Q: The target is a carrier domain-containing protein from Bacillales.

Target sequence: MREKLLELVLKTIDEFNIAYQQKLPLEKGEETPLYGKDGVVDSLGLVSLIVMIEQAIEDEWEVSLILADERALSQKTSPFLNVSLLVNYINSLMDEEIPVWTDRSL

Starting nanobody: EVQLVESGGGLVQAGGSLRLSCAASGFTFETKIMYWYRQAPGKQRVVVASINGWGNTKYSNSVKGRFTISRDNAKNTVYLQMNSLKPEDTAVYYCARRVTRRDPGLLHWGQGTQVTVSS

Predicted structure:
Amino acid sequence: MREKLLELVLKTIDEFNIAYQQKLPLEKGEETPLYGKDGVVDSLGLVSLIVMIEQAIEDEWEVSLILADERALSQKTSPFLNVSLLVNYINSLMDEEIPVWTDRSL
Amino acid sequence: EVQLVESGGGLVQAGGSLRLSCAASGFTFETKIMYWYRQAPGKQRVVVASINGWGNTKYSNSVKGRFTISRDNAKNTVYLQMNSLKPEDTAVYYCARRVTRRDPGLLHWGQGTQVTVSS
Repeated sequence: MREKLLELVLKTIDEFNIAYQQKLPLEKGEETPLYGKDGVVDSLGLVSLIVMIEQAIEDEWEVSLILADERALSQKTSPFLNVSLLVNYINSLMDEEIPVWTDRSL
Repeated sequence: EVQLVESGGGLVQAGGSLRLSCAASGFTFETKIMYWYRQAPGKQRVVVASINGWGNTKYSNSVKGRFTISRDNAKNTVYLQMNSLKPEDTAVYYCARRVTRRDPGLLHWGQGTQVTVSS
């Protein structure tokens, strides 16, 4: 699953570069910097990218995640520094996700 | 076209075991949440177990500790291992998946497989 998540995140970054005329260096793969000291995007760019990634995850895995919440803020190292850290953080959230039973029999 | 085909049901004495299978096709199986439901005679269809694309599971209280849901993504198949069966487990068992994210109560169902547990 981590590999499929990585592919989805990288694809989403490719779409982000086009839509927001950004130059995130996808040739670096997992080492692609995002936000922070070595990062390419500002805070508005980061929020836009996060929203796109949240939507892509929901479309593929049927899970509604909020990536920039209290759990992200409590991390010792920001998960938004590069692609590898972001993918690892998302994977940890998904490892803890319990299916929600909100439906009734039809 | 989405297809869900259950098999492995049958007649078993109380305390016995059965393993149900559900062969899935027509969608990207490996990332989707899969469910087992059951419908006892004269009762509503109710959820028994679920498994998401990460392999996280949830069980109803009535089956927790006795039933195990699992999946084989290479075979597009979800399983329900049922141990320590009781007469009250007698039901038609259905495999299910969501039709759309926008209405999570709308499910696509298989045809079901009968499980009968004799005392």

A: All structures and changes in binding here are predictions, not measurements.

Q: Numbering each chain sequentially, what does T31->H/K32->F in the nanobody's CDR1 loop do?

A: The starting design has no reliable placement on the target, so neither residue has known partners. This candidate is predicted to bind worse. It cannot be placed either, so contacts offer no explanation.

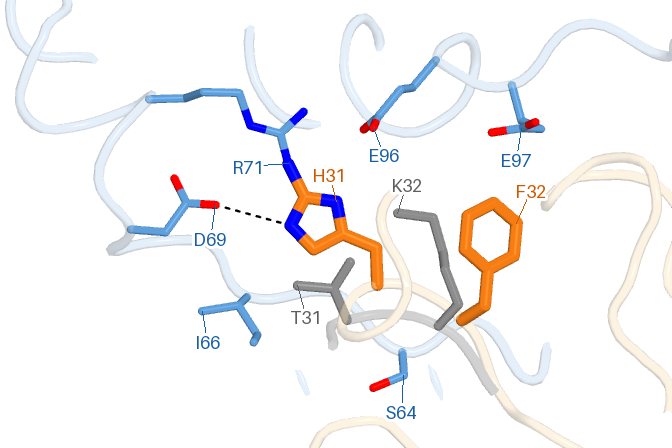
T31->H/K32->F near target D69, R71 and E96, with the old binder laid onto the new pose, old side chains gray, new ones orange and target residues blue. Only one of the repeated predictions is pictured each time, with dashes for its possible hydrogen bonds; only those that persist from model to model count as bonds in the text.

Q: What about K58->E/Y59->E, which puts two acidic residues in CDR2?

A: The calculation rates it about level with the start, which remains the current lead. Contacts are uncertain before and after, so why such a shift in charge matters so little is unclear.

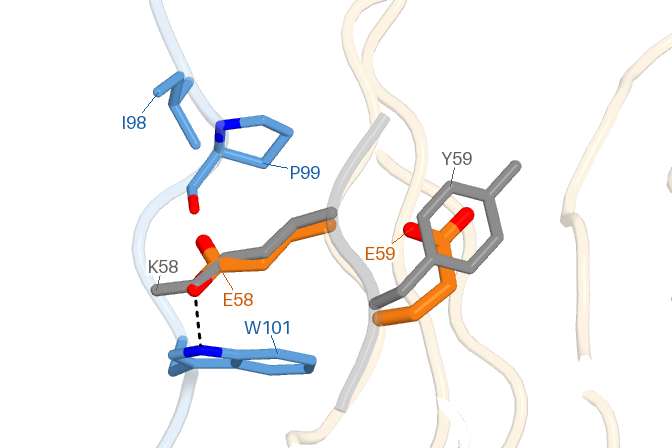
K58->E/Y59->E beside target I98, P99 and W101.

Q: And R97->H, in CDR3?

A: By the model, it is less likely to bind. Histidine is shorter than arginine and mostly neutral, so lost reach or charge may matter, though no dependable pose supports that.

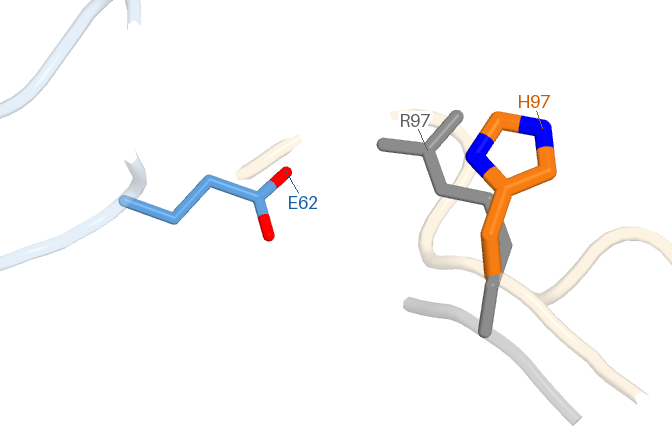
R97->H beside target E62.

Q: How does W54->S in CDR2 fare?

A: The calculation disfavors it. The binding geometry stays unresolved, but serine gives up a broad aromatic surface that could be buried against the target.

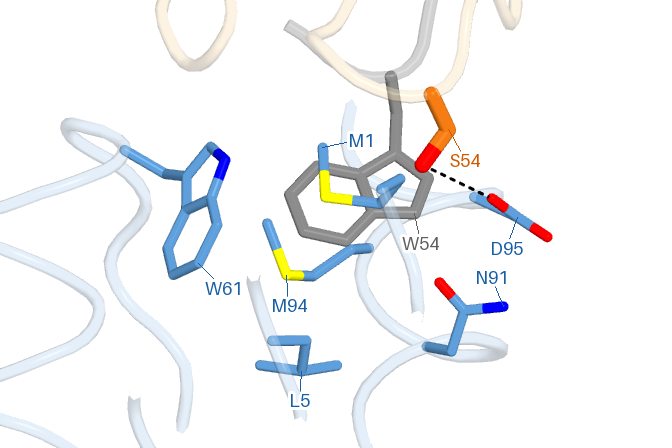
W54->S with target M1, W61, M94 and D95.

Q: What happens with G53->L/Y59->P, also in CDR2?

A: This candidate is predicted to bind worse, again without a settled pose. Replacing glycine and introducing proline both restrict the backbone, so either might distort the loop.

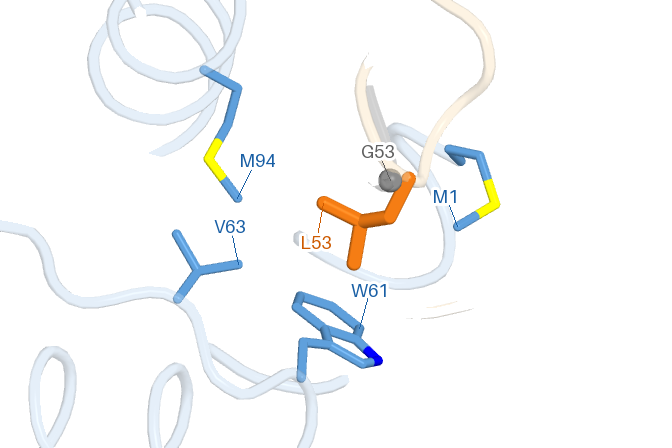
G53->L with target M1, W61, V63 and M94.

Q: And T28->Y/K58->L, spanning CDR1 and CDR2?

A: The pair is disfavored relative to the start. It adds an aromatic ring and removes a positive charge, but there are no trustworthy contacts to show which matters.

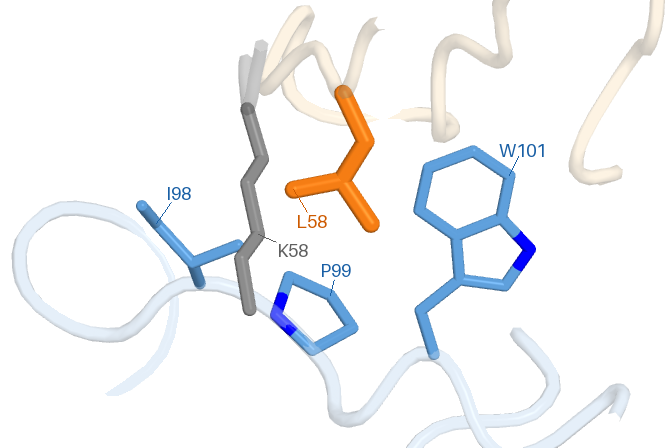
K58->L beside target I98, P99 and W101.

Q: What does T31->H do alone?

A: It is predicted to bind worse, so histidine is unfavorable here even without K32->F. The nanobody's placement remains uncertain.

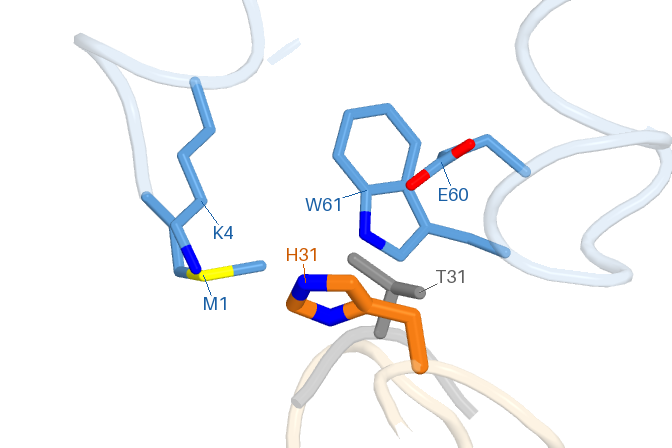
T31->H with target M1, K4, E60 and W61.

Q: How about I33->K in CDR1?

A: The model makes this candidate less likely to bind. A charged side chain may suit the position less than a branched hydrocarbon, although no reliable structure confirms it.

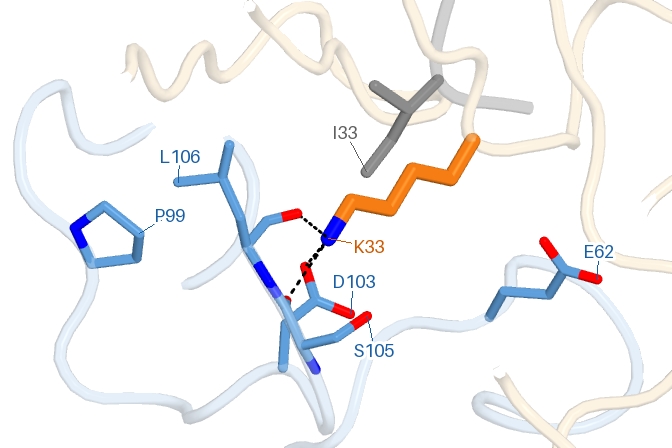
I33->K with target E62, P99 and D103.

Q: And T31->I, in the same loop?

A: It is disfavored, and the start is still the current lead. Isoleucine keeps threonine's branching but lacks its hydroxyl, which suggests a role for that group, even with the pose undetermined.

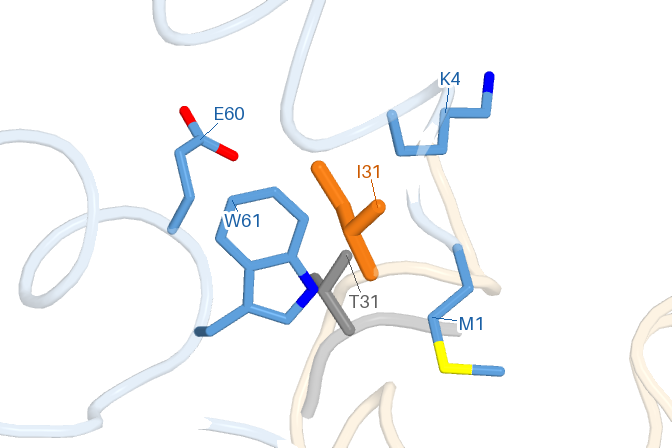
T31->I with target M1, K4, E60 and W61.

Q: What does R101->P do in CDR3?

A: The arginine's partners are unknown. This candidate is predicted to bind far better and becomes the current lead. The nanobody now takes a well-defined position, with its P101 against D59 on a target helix. Proline may hold CDR3 in a shape that fits, or removing the long arginine may relieve an obstruction.

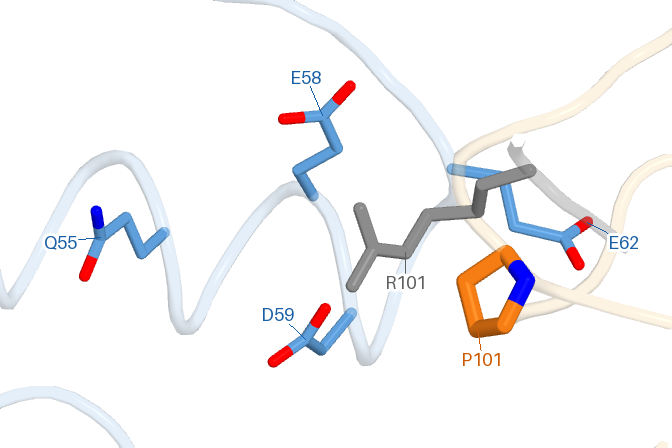
R101->P with target Q55, E58, D59 and E62.

Q: With P101 carried forward, what about G53->P in CDR2?

A: G53 only grazes target M1 and W61. The calculation strongly disfavors the substitution, and the defined pose disappears. With so little direct contact at stake, the likely reason is that the loop needs glycine's small size or backbone freedom.

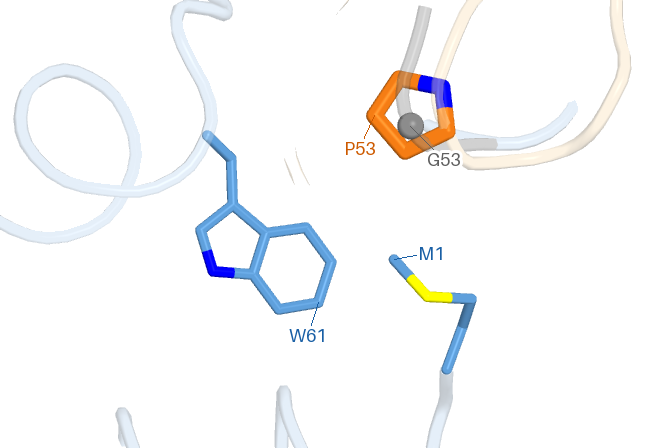
G53->P beside target M1 and W61.

Q: And I33->R/N52->L, across CDR1 and CDR2?

A: I33 rests against target E62 and hydrogen-bonds to it through the backbone, while N52 lies against target P99. The candidate is predicted to bind far worse and can no longer be placed reliably. Either larger side chain could crowd the interface, and their effects cannot be separated.

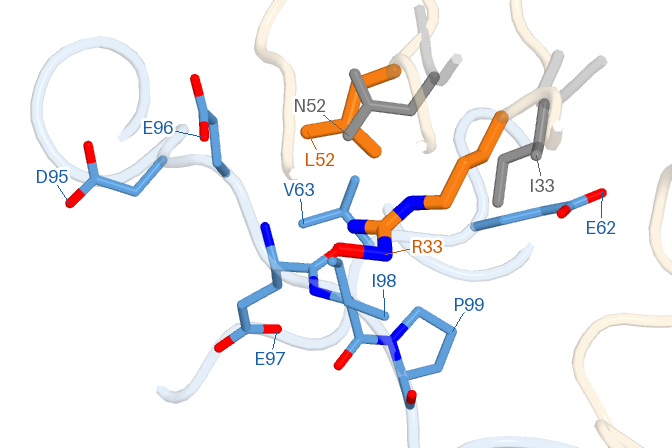
I33->R/N52->L with target E62, V63, E97 and P99.

Q: How does N52->A/Y59->M in CDR2 compare?

A: N52 sits against target P99, and Y59 brushes target W101. The pair is strongly favored by the calculation and becomes the current lead. A52 and M59 keep those same contacts, but their neighbors shift. Binder S50 trades a hydrogen bond with target W101 for one with the P99 backbone. Binder W54 leaves target D95, meets V63 and hydrogen-bonds to the M94 backbone. The smaller alanine may let CDR2 settle more snugly, though neither substitution can be credited alone.

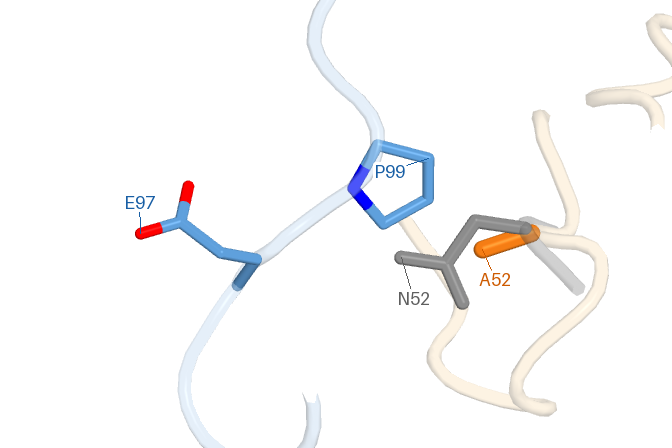
N52->A beside target E97 and P99.

Q: On that lead, what does I51->Y in CDR2 do?

A: I51 has only marginal contact with target P99. By the model, the candidate is far less likely to bind, and its placement becomes uncertain. This position usually faces into a nanobody's core, so tyrosine may disturb the support beneath CDR2.

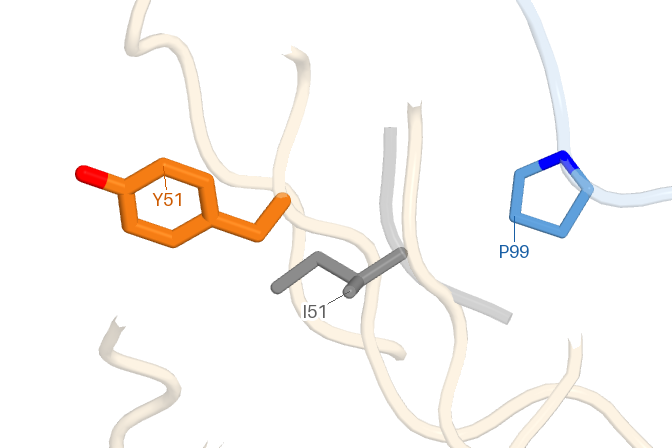
I51->Y beside target P99.

Q: What about K32->T/Y35->M in CDR1?

A: K32 forms a salt bridge with target E60, hydrogen-bonds to its backbone and leans on target E62. Y35 lightly contacts target V100 and W101. The candidate is predicted to bind worse. M35 sits more firmly against target W101, but T32 merely skims E62. Binder T31 also loses a hydrogen bond to target E60, and binder R97 and R98 lose polar links to E62. New contacts elsewhere apparently cannot offset the looser hold on these glutamates.

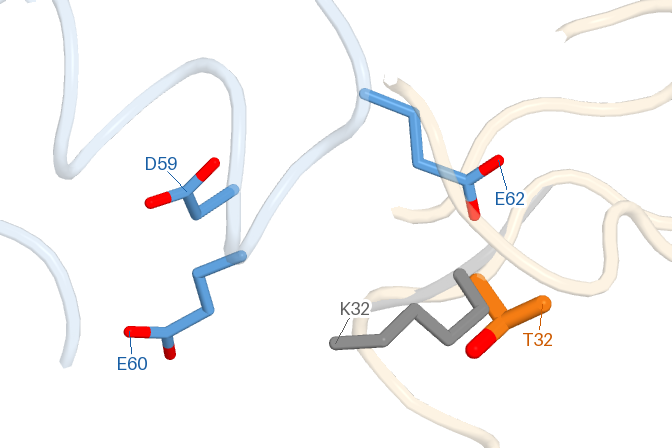
K32->T with target D59, E60 and E62.

Q: And A52->N/K58->E in CDR2?

A: A52 touches target P99, and K58 lies along target I98 and W101. The calculation disfavors the pair. Both new residues keep those contacts, and N52 adds a hydrogen bond to the target's E97 backbone. However, binder W54 loses target V63 and its bonds to the M94 and E97 backbones, while gaining one to N91. That shift may be the cost, consistent with a preference for alanine at 52, but the charge reversal at 58 could contribute.

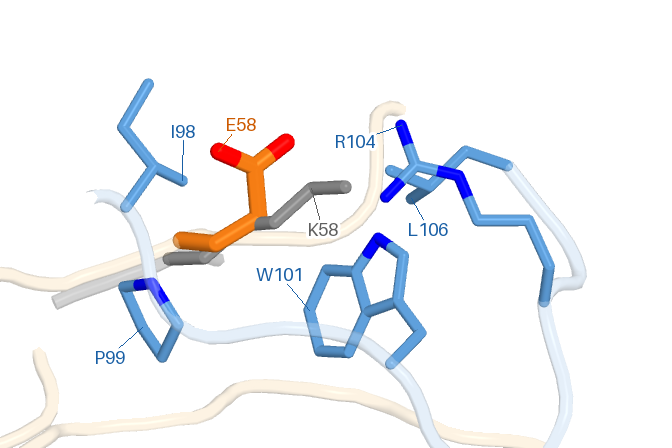
K58->E with target I98, P99, W101 and R104.

Q: How does T31->N in CDR1 fare?

A: T31 nestles against target E60 and W61, hydrogen-bonding to both the side chain and backbone of E60. The candidate is predicted to bind far worse. N31 retains these contacts except the backbone bond, while binder E30 slips off target K4 and CDR3 shifts along the target helix. Threonine's short hydroxyl-bearing side chain probably fits precisely, which would also explain the histidine and isoleucine results.

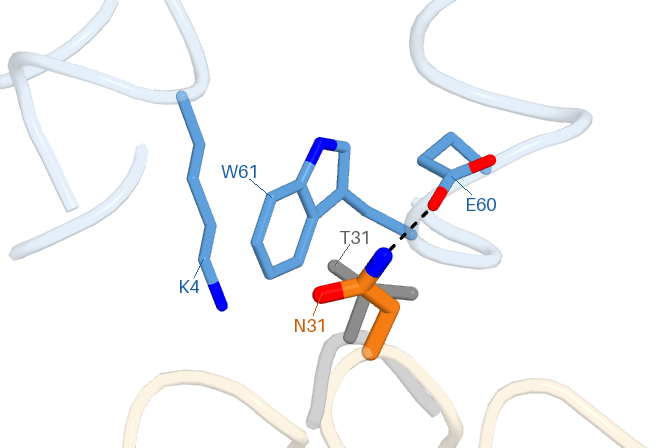
T31->N with target K4, E60 and W61.

Q: What happens with W54->M/R98->H, in CDR2 and CDR3?

A: W54 contacts target M1, W61, V63, M94 and E97, with hydrogen bonds to the backbones of the last two. R98 lies against target E62 and bonds to its backbone. The model finds this candidate far less likely to bind. M54 reaches only target M1 and M94, H98 still touches E62, and those hydrogen bonds vanish. A poorly filled hydrophobic patch would agree with W54->S, although R98->H may share responsibility.

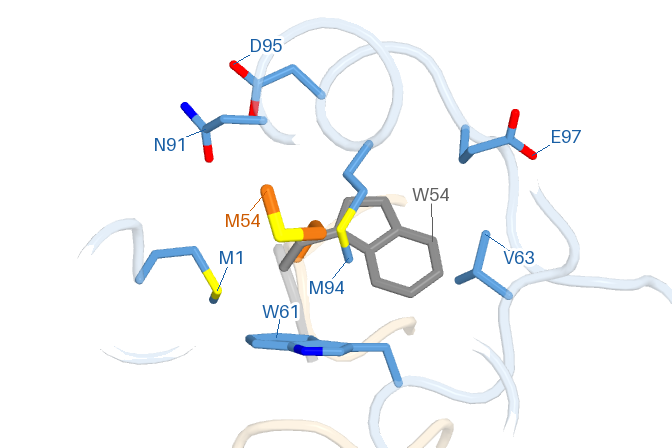
W54->M with target M1, W61, V63, M94 and E97.

Q: And S50->Y in CDR2?

A: S50 fits against target P99 and W101 and hydrogen-bonds to the P99 backbone. The substitution is strongly disfavored by the calculation. Y50 keeps the same contacts, so they do not explain the result. Its bulk may displace other parts of the binder: despite some gains elsewhere, K58 parts from target I98, R98 no longer rests against target E62, and P101 moves from target D59 to E58.

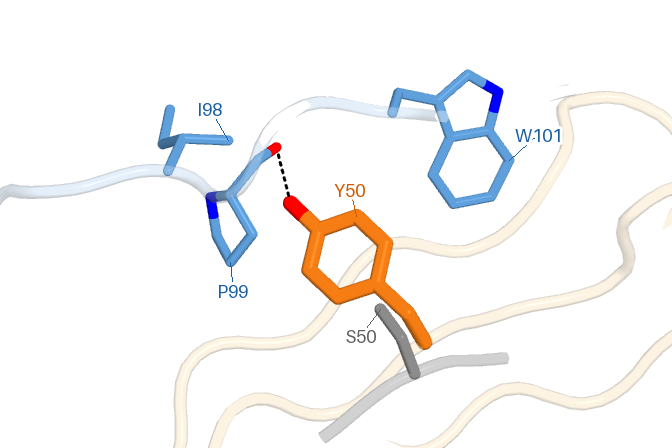
S50->Y with target I98, P99 and W101.

Q: Which candidate ranks best overall?

A: The one carrying N52->A/Y59->M/R101->P, which is predicted to bind far better than the start and has a well-defined modelled interface.

Its sequence: EVQLVESGGGLVQAGGSLRLSCAASGFTFETKIMYWYRQAPGKQRVVVASIAGWGNTKMSNSVKGRFTISRDNAKNTVYLQMNSLKPEDTAVYYCARRVTPRDPGLLHWGQGTQVTVSS

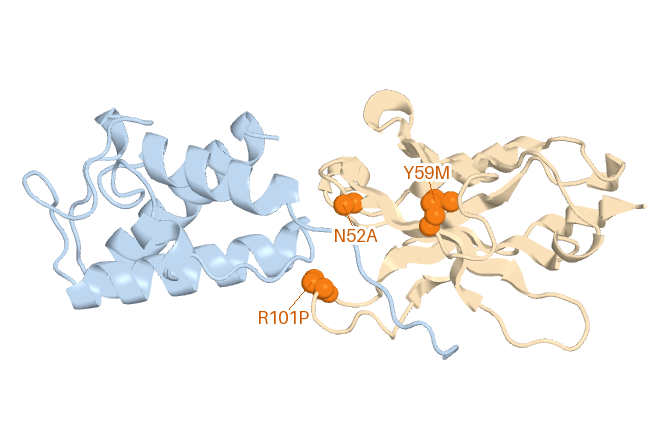
The whole final complex, with the target pale blue, the binder pale orange and side chains that differ from the start as orange spheres.

Q: What does this target want from a binder?

A: The predictions favor positive charges and hydrogen bonds along its acidic stretch from E58 to E62. Binder K32 pairs with target E60, R97 with target E62, and R102 with target E58 and D59. Binder T31, I33 and R98 add hydrogen bonds, while binder E30 pairs with target K4. Charge does not help everywhere, since proline is strongly favored over arginine at binder position 101.

On the more hydrophobic surface, the predictions favor tryptophan at binder position 54, against target M1, W61, V63 and M94. They also favor small residues facing target P99: serine at 50 and alanine at 52, the latter arriving together with M59. Binder N56 bonds to the target backbone at D95 and E97, and binder V47 and K58 contact target W101.

They disfavor bulk at binder positions 50 and 51, proline at 53, lysine at 33, and histidine, isoleucine or asparagine in place of T31. Substitutions that shrink W54 or weaken the polar links to target E60 and E62 are also predicted to bind worse, even when they add contacts elsewhere.